# Mutations in an antibody Fv against Gsl3590 protein

The target was Gsl3590 protein: MMRIVEEALGCKWSLEILNQVRRGVHRPGALARSLDGLSTKVLNDRLGEFVRYGLLEKRSYPEIPPHVEYTLTDFGRRFVDVLDSIEQLQREVSDPEK

The starting Fv, numbered sequentially along each chain, was: VH: QVQLQQPGAELVMPGASVKLSCKASGYTFTKFLIHWVKQRPGEGLEWIGEINTLTDRTNDNQKFKGKATLTVDKSSSTAYMQLSSLTSEDSAVYYCARSHDSPSSPDTMAYWGQGTSVTVSS VL: DIQMTQSPSSLSASLGGKVTITCKASQDIEDLLAWYQHKPGKGPRLLIHYADDLEPGIPSRFSGSGSGRDYSFSISNLEPVDIATYYCLQTFYGSTFGAGTKLELK

Every structure and binding outcome here came from prediction, and none from experiment.

## Light-chain p.Leu32Ile and p.Tyr50Asn

The starting design served as the template, but could not be placed reliably on the target, so light-chain Leu32 (CDR-L1) and Tyr50 (CDR-L2) had no assignable partners. With p.Leu32Ile and p.Tyr50Asn, the binder was expected to bind less tightly, and both were discarded. Its placement remained uncertain, leaving the decline unexplained.

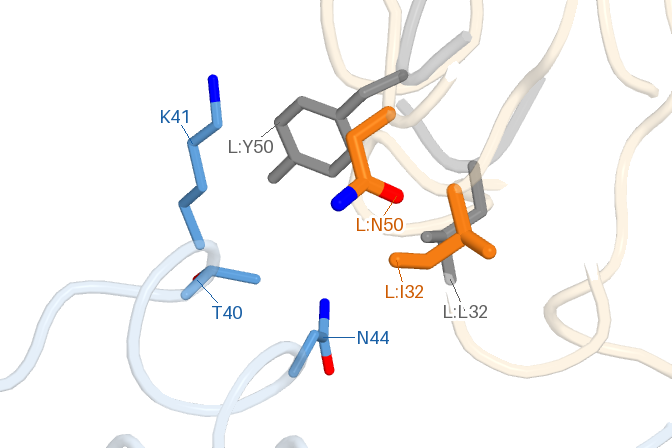
Light-chain p.Tyr50Asn and p.Leu32Ile, with old side chains in gray, new ones in orange, and target Thr40, Lys41 and Asn44 in blue. Here and below, any dashes link polar atoms that lie close in one sampled model; some don't hold up in repeat predictions, and the text doesn't count them.

## Heavy-chain p.Arg57Phe

Heavy-chain Arg57, in CDR-H2, likewise had no assignable contacts. Carrying p.Arg57Phe, the Fv was predicted to be a far stronger binder, and it became the template. The new ring lay against target Glu57 and Arg59. An aromatic face probably suited the hydrocarbon stems of these strand residues, whereas arginine may have been repelled by target Arg59.

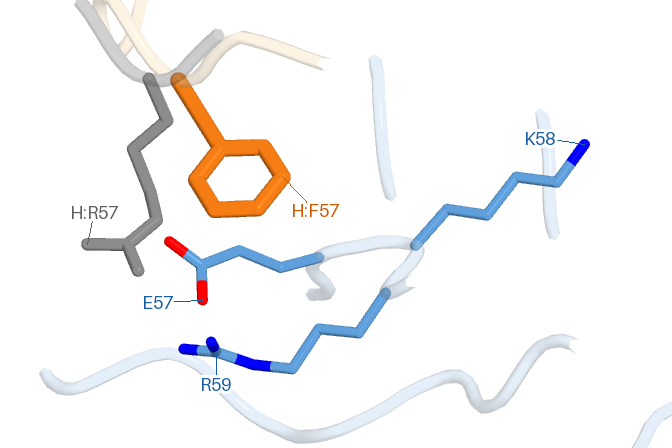
Heavy-chain p.Arg57Phe with target Glu57, Lys58 and Arg59.

## Heavy-chain p.Ser102Gln

Heavy-chain Ser102, in CDR-H3, only grazed target Arg52. With p.Ser102Gln, the modelled binder held the target about as firmly, and serine was kept. Glutamine made equally marginal contact despite its greater reach.

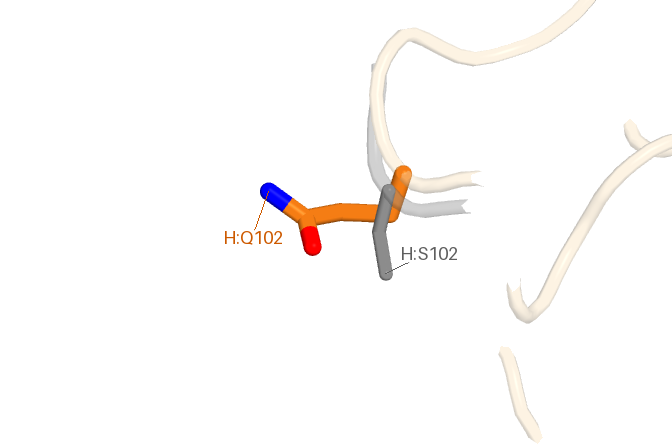
Heavy-chain p.Ser102Gln, with no target residue near enough to draw.

## Light-chain p.Tyr50Glu

Light-chain Tyr50 rested against Lys41 on a target helix. With p.Tyr50Glu, the binder was expected to bind about as tightly, so the template stood. Glutamate formed a salt bridge with that lysine, while heavy-chain Ser104 shifted from target Lys41 to Asn44. Charge pairing apparently made up for the lost aromatic packing.

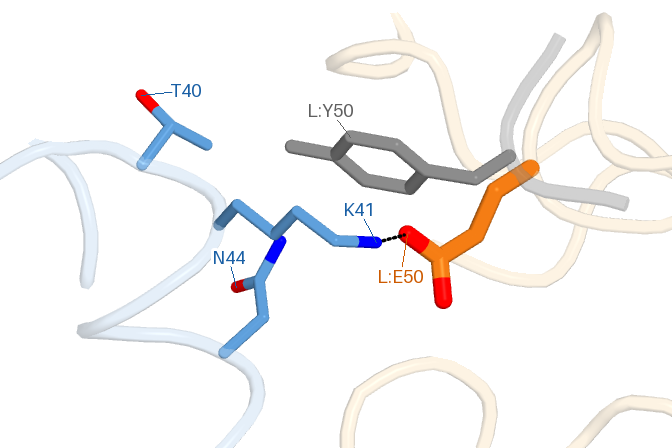
Light-chain p.Tyr50Glu with target Thr40, Lys41 and Asn44.

## Heavy-chain p.Asn59Leu

Heavy-chain Asn59, in CDR-H2, hydrogen-bonded to the backbone of target Lys58. Carrying p.Asn59Leu, the Fv was predicted to be a far weaker binder and was rejected. It could no longer be positioned with confidence. Leucine resembles asparagine in size but has no polar side-chain atoms, suggesting that hydrogen bonding to this target strand helped anchor the complex.

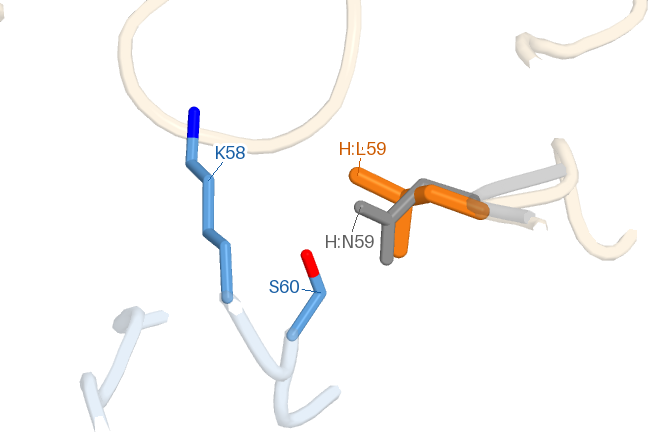
Heavy-chain p.Asn59Leu with target Lys58 and Ser60.

## Heavy-chain p.Asp101Pro and light-chain p.Asp53Asn

Heavy-chain Asp101 (CDR-H3) hydrogen-bonded through its backbone to target Arg52, and light-chain Asp53 (CDR-L2) formed a salt bridge with target Lys41. With p.Asp101Pro and p.Asp53Asn, the modelled binder held the target less firmly, and neither was retained. Both interactions vanished, as did the contact of heavy-chain Ser104 with target Lys41. Proline constrains the backbone and asparagine lacks a charge, so either could have been responsible.

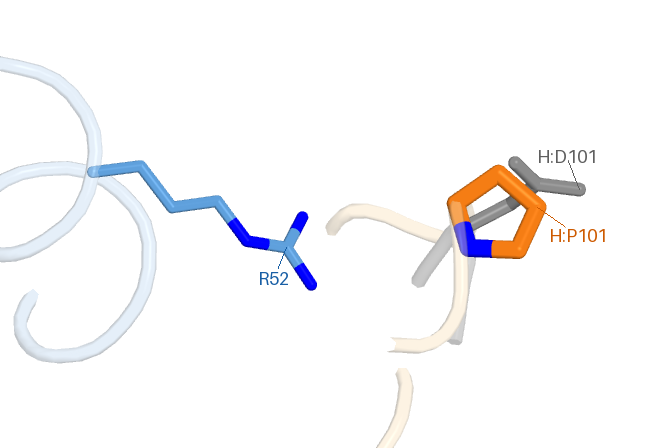
Heavy-chain p.Asp101Pro with target Arg52.

## Light-chain p.Phe92Trp

Light-chain Phe92, in CDR-L3, made a backbone hydrogen bond to target Lys58. With p.Phe92Trp, the binder was expected to bind about as tightly, and phenylalanine stayed. Tryptophan preserved the bond, as seemed reasonable for an interaction made by the main chain.

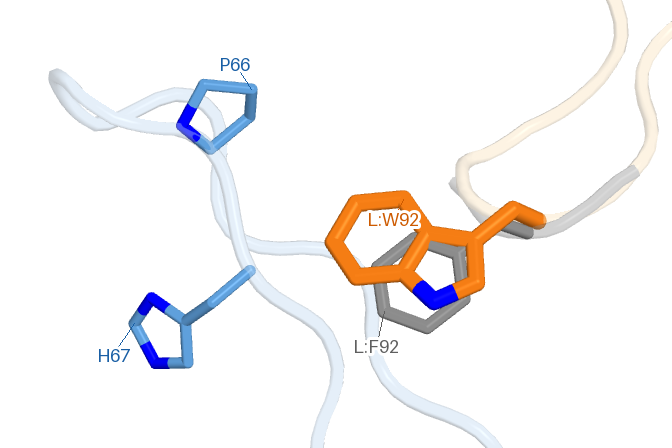
Light-chain p.Phe92Trp with target Pro66 and His67.

## Heavy-chain p.Pro106Phe

Heavy-chain Pro106, in CDR-H3, sat against target Gly48. Carrying p.Pro106Phe, the Fv was predicted to be a far stronger binder, and it replaced the template. Phenylalanine touched target Gly48, Val51 and Tyr70. Light-chain Tyr50 gained a hydrogen bond to target Asn44, and heavy-chain Ser104 moved there from target Lys41. Glycine leaves a hollow on a helix surface, and the ring probably filled it while burying neighbouring hydrophobic groups.

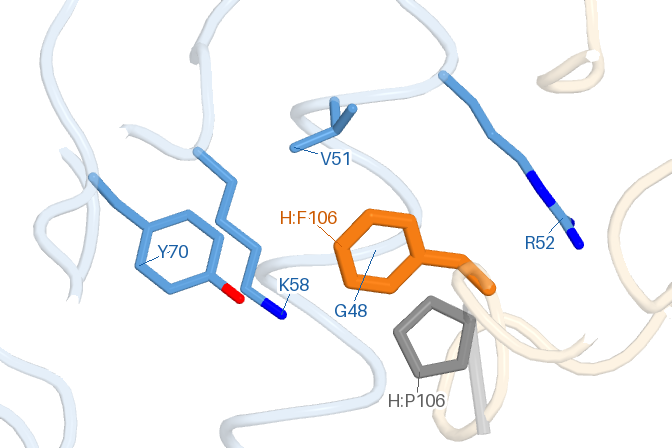
Heavy-chain p.Pro106Phe with target Gly48, Val51, Arg52, Lys58 and Tyr70.

## Heavy-chain p.Ser102Thr

Heavy-chain Ser102 still only brushed target Arg52. With p.Ser102Thr, the modelled binder held the target about as firmly, leaving the template unchanged. Threonine scarcely reached that arginine either, and a new bond to it from the backbone of heavy-chain Lys31 brought no evident benefit.

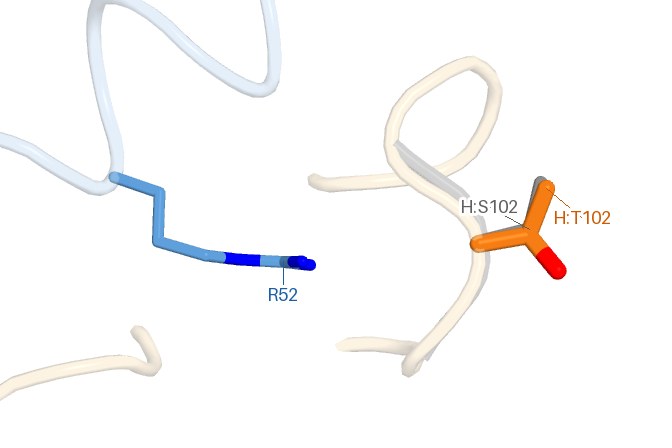
Heavy-chain p.Ser102Thr with target Arg52.

## Heavy-chain p.Asp107Asn

Heavy-chain Asp107, in CDR-H3, formed a salt bridge with target Lys58. With p.Asp107Asn, the binder was expected to bind about as tightly, and aspartate remained. Asparagine hydrogen-bonded to the same lysine, suggesting that a neutral acceptor sufficed. Elsewhere, heavy-chain Asn52 switched its hydrogen bond from target Val51 to Glu57, and heavy-chain Asn59 from target Lys58 to Ser60.

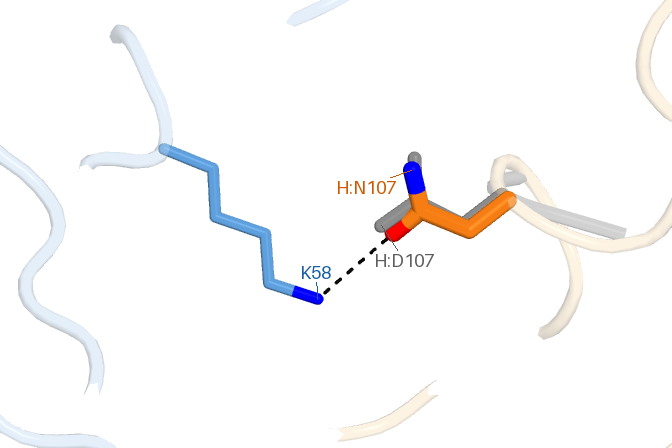
Heavy-chain p.Asp107Asn with target Lys58.

## Heavy-chain p.Pro103Thr and p.Asp107Arg

In CDR-H3, heavy-chain Pro103 lay across target Asp45, Gly48, Glu49 and Arg52, while heavy-chain Asp107 paired with target Lys58. Carrying p.Pro103Thr and p.Asp107Arg, the Fv was predicted to be a far weaker binder and was discarded. Threonine hydrogen-bonded to target Asp45 but lost target Arg52, and heavy-chain Ser104 left target Asn44. The new arginine brought positive charge close to target Lys58. Repulsion was a likely cause, although the mutations were not tested separately.

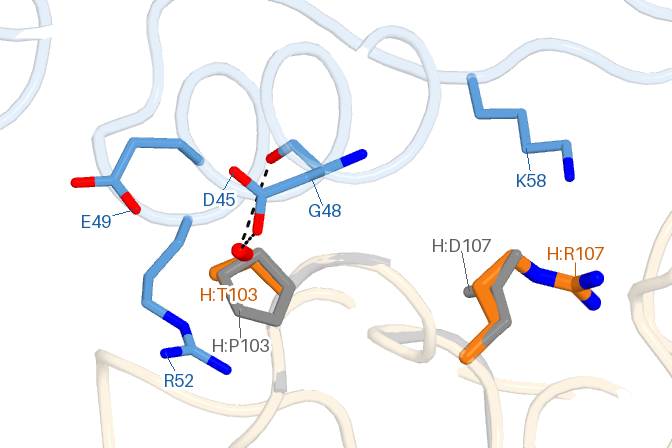
Heavy-chain p.Pro103Thr and p.Asp107Arg with target Asp45, Gly48, Glu49, Arg52 and Lys58.

## Light-chain p.Thr91Ile

The backbone of light-chain Thr91, in CDR-L3, hydrogen-bonded to target Lys58. With p.Thr91Ile, the modelled binder held the target about as firmly, and threonine was kept. The bond survived, presumably because it needed no particular side chain. Contacts gained elsewhere with target Glu57 and Ser60 may have offset losses at target Val51, Tyr53 and Pro66.

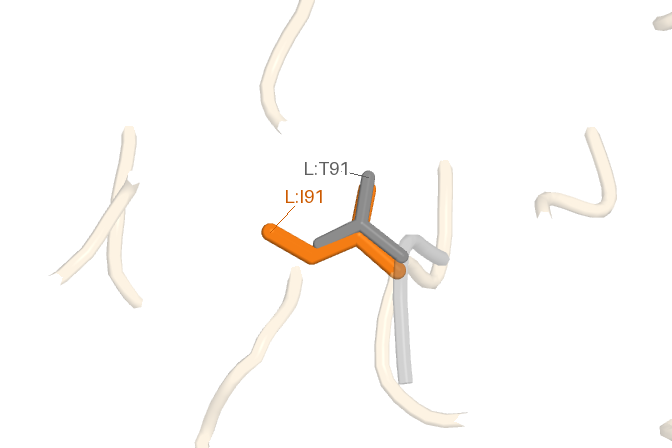
Light-chain p.Thr91Ile, with no target residue close enough to show.

## Heavy-chain p.Ser102Arg

Heavy-chain Ser102 lay at the fringe of target Arg52. With p.Ser102Arg, the binder was expected to bind about as tightly, so serine stayed. Contact remained slight; heavy-chain Lys31 gained a backbone bond to target Arg52, and heavy-chain Asn52 lost its bond to target Val51. Tolerance of glutamine, threonine and arginine implied that this side chain contributed little.

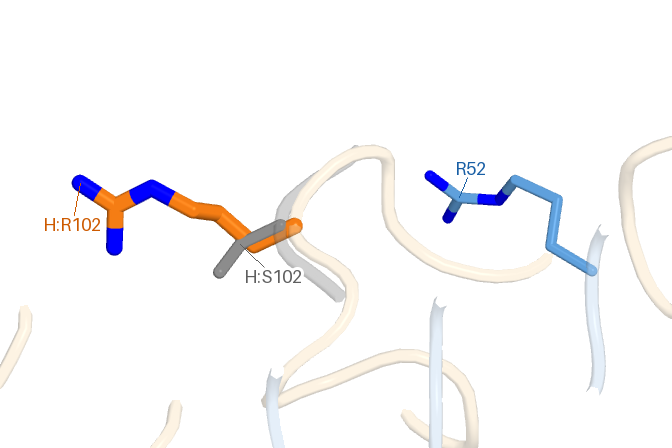
Heavy-chain p.Ser102Arg with target Arg52.

## Heavy-chain p.Pro103Ala and light-chain p.Tyr50Phe

Heavy-chain Pro103 covered target Asp45, Gly48, Glu49 and Arg52, while light-chain Tyr50 touched target Lys41 and hydrogen-bonded to target Asn44. Carrying p.Pro103Ala and p.Tyr50Phe, the Fv was predicted to bind much like the template, which was retained. Alanine kept the helix contacts except target Arg52. Phenylalanine lost the hydrogen bond but lay against target Thr40, Lys41 and Asn44, and light-chain Leu32 also reached target Asn44. Added packing may have balanced the losses.

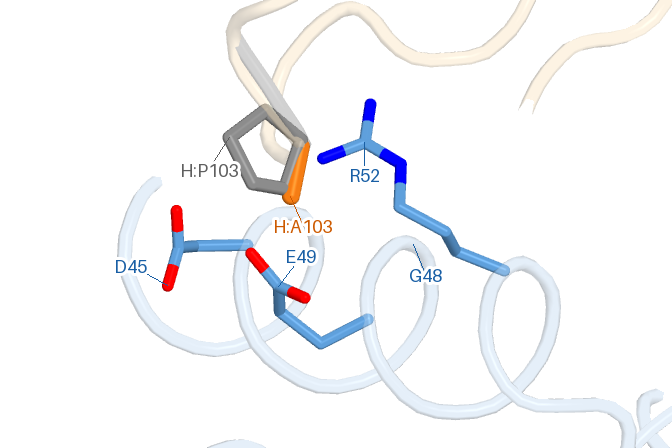
Heavy-chain p.Pro103Ala with target Asp45, Gly48, Glu49 and Arg52.

## Heavy-chain p.Leu54Gln and light-chain p.Tyr93Trp

Heavy-chain Leu54 (CDR-H2) rested on target Tyr53, and light-chain Tyr93 (CDR-L3) on target Ser60, Tyr61, Pro66, His67 and Val68. With p.Leu54Gln and p.Tyr93Trp, the modelled binder held the target more firmly, and both entered the template. Glutamine only skimmed target residues Val51 to Gly54. Tryptophan kept tyrosine's contacts, added target Pro62, and hydrogen-bonded to the backbone of target Tyr61 and His67. Heavy-chain Asn52 moved from target Val51 to Glu57, and heavy-chain Asn59 gained a bond to the target Ser60 backbone. The added contacts plausibly helped, but neither mutation could be credited alone.

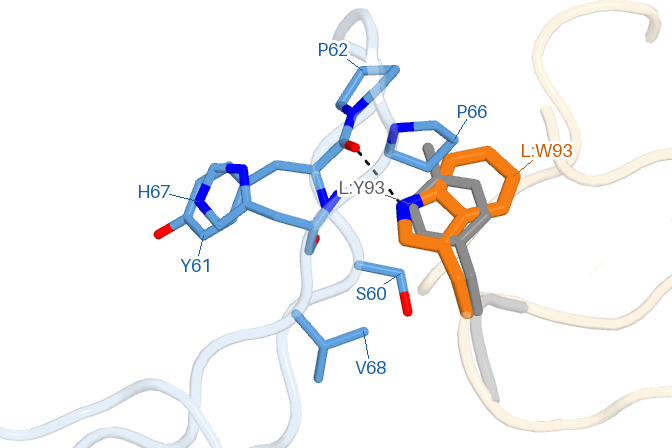
Light-chain p.Tyr93Trp with target Ser60, Tyr61, Pro62, Pro66, His67 and Val68.

## Heavy-chain p.Thr55Tyr

Heavy-chain Thr55, in CDR-H2, touched and hydrogen-bonded to target Glu57. With p.Thr55Tyr, the binder was expected to bind less tightly, and the mutation was dropped. Tyrosine lay against target Gly54 instead. Heavy-chain Asn52 lost target Glu57, and heavy-chain Phe57 lost target Arg59, suggesting that the bulky ring disturbed its neighbours.

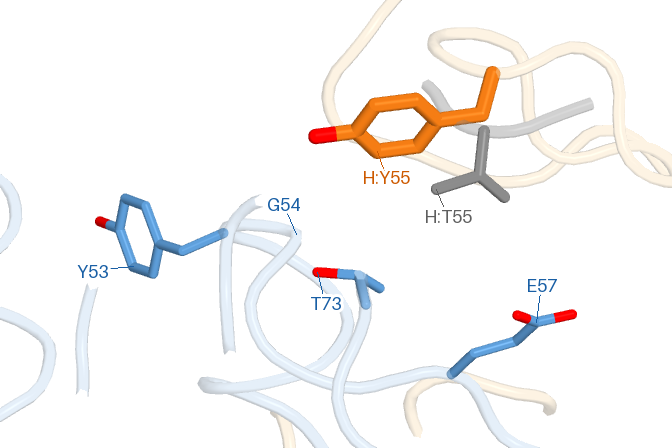
Heavy-chain p.Thr55Tyr with target Tyr53, Gly54, Glu57 and Thr73.

## Heavy-chain p.Phe57Asn

Heavy-chain Phe57 spanned target Glu57 and Arg59. Carrying p.Phe57Asn, the Fv was predicted to be a weaker binder, so phenylalanine remained. Asparagine hydrogen-bonded to target Glu57, but heavy-chain Asn52 and Thr55 lost their bonds to it. The small amide apparently competed with its neighbours without replacing the ring's packing.

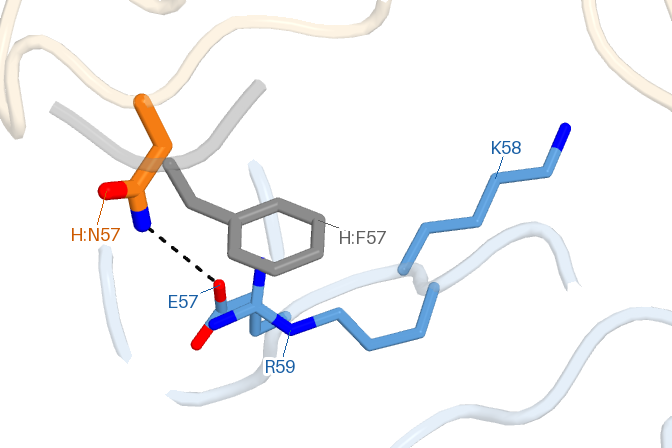
Heavy-chain p.Phe57Asn with target Glu57, Lys58 and Arg59.

## Heavy-chain p.Asn52His and light-chain p.Trp93Asn

Heavy-chain Asn52 (CDR-H2) hydrogen-bonded to target Glu57, and light-chain Trp93 covered target Ser60 to Pro62 and Pro66 to Val68. With p.Asn52His and p.Trp93Asn, the modelled binder held the target about as firmly, and the template stood. Histidine touched target Val51 and bonded to its backbone, while heavy-chain Thr55 lost target Glu57. Asparagine packed less widely but hydrogen-bonded to target Ser60 and the backbone of target Tyr61 and His67. Those bonds may have sufficed, or the mutations may have offset each other.

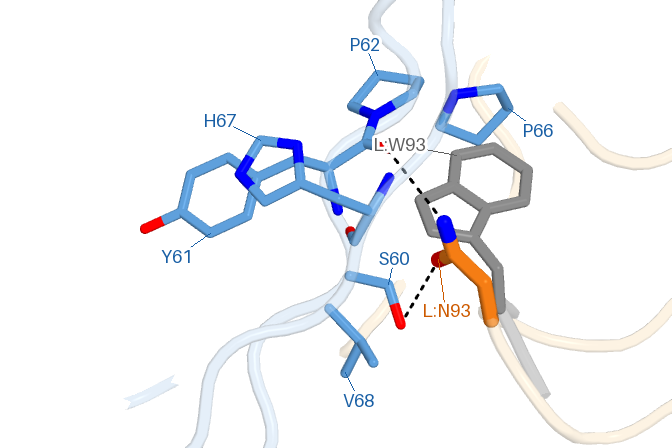
Light-chain p.Trp93Asn with target Ser60, Tyr61, Pro62, Pro66, His67 and Val68.

## The resulting design and the target's preferences

The best design carried heavy-chain p.Leu54Gln, p.Arg57Phe and p.Pro106Phe with light-chain p.Tyr93Trp. It had a confidently modelled interface and was predicted to bind far more tightly than the starting Fv.

Its sequence was: VH: QVQLQQPGAELVMPGASVKLSCKASGYTFTKFLIHWVKQRPGEGLEWIGEINTQTDFTNDNQKFKGKATLTVDKSSSTAYMQLSSLTSEDSAVYYCARSHDSPSSFDTMAYWGQGTSVTVSS VL: DIQMTQSPSSLSASLGGKVTITCKASQDIEDLLAWYQHKPGKGPRLLIHYADDLEPGIPSRFSGSGSGRDYSFSISNLEPVDIATYYCLQTFWGSTFGAGTKLELK

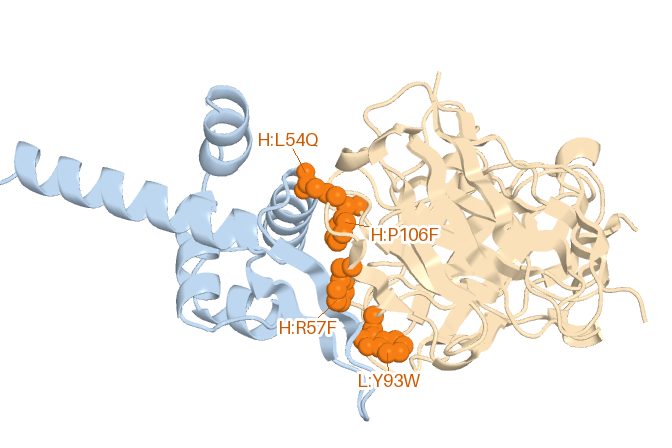
The final complex, with the target in pale blue, the binder in pale orange, and side chains differing from the start as orange spheres.

The predictions most clearly favored phenylalanine at heavy-chain 57, across target Glu57 and Arg59, and at heavy-chain 106, over target Gly48, Val51 and Tyr70. They also favored asparagine at heavy-chain 59 for bonding to the target strand, and an acidic or neutral acceptor at heavy-chain 107 for target Lys58. Light-chain Trp93, favored together with heavy-chain Gln54, supplied broad packing and bonds to the target backbone, although its bulk was not shown to be essential.

Backbone bonds ran from light-chain 91 and 92 to target Lys58, and from heavy-chain 100 and 101 to target Arg52, while light-chain Tyr50 and Asp53 met target Lys41. The side chains tried at heavy-chain 102 and light-chain 91 and 92 made little difference.

The predictions disfavored leucine at heavy-chain 59, a bulky ring replacing the small, polar heavy-chain Thr55, and loss of the ring at heavy-chain 57. Less certainly, because the mutations came in pairs, they argued against positive charge at heavy-chain 107, proline at heavy-chain 101, and neutralizing light-chain Asp53.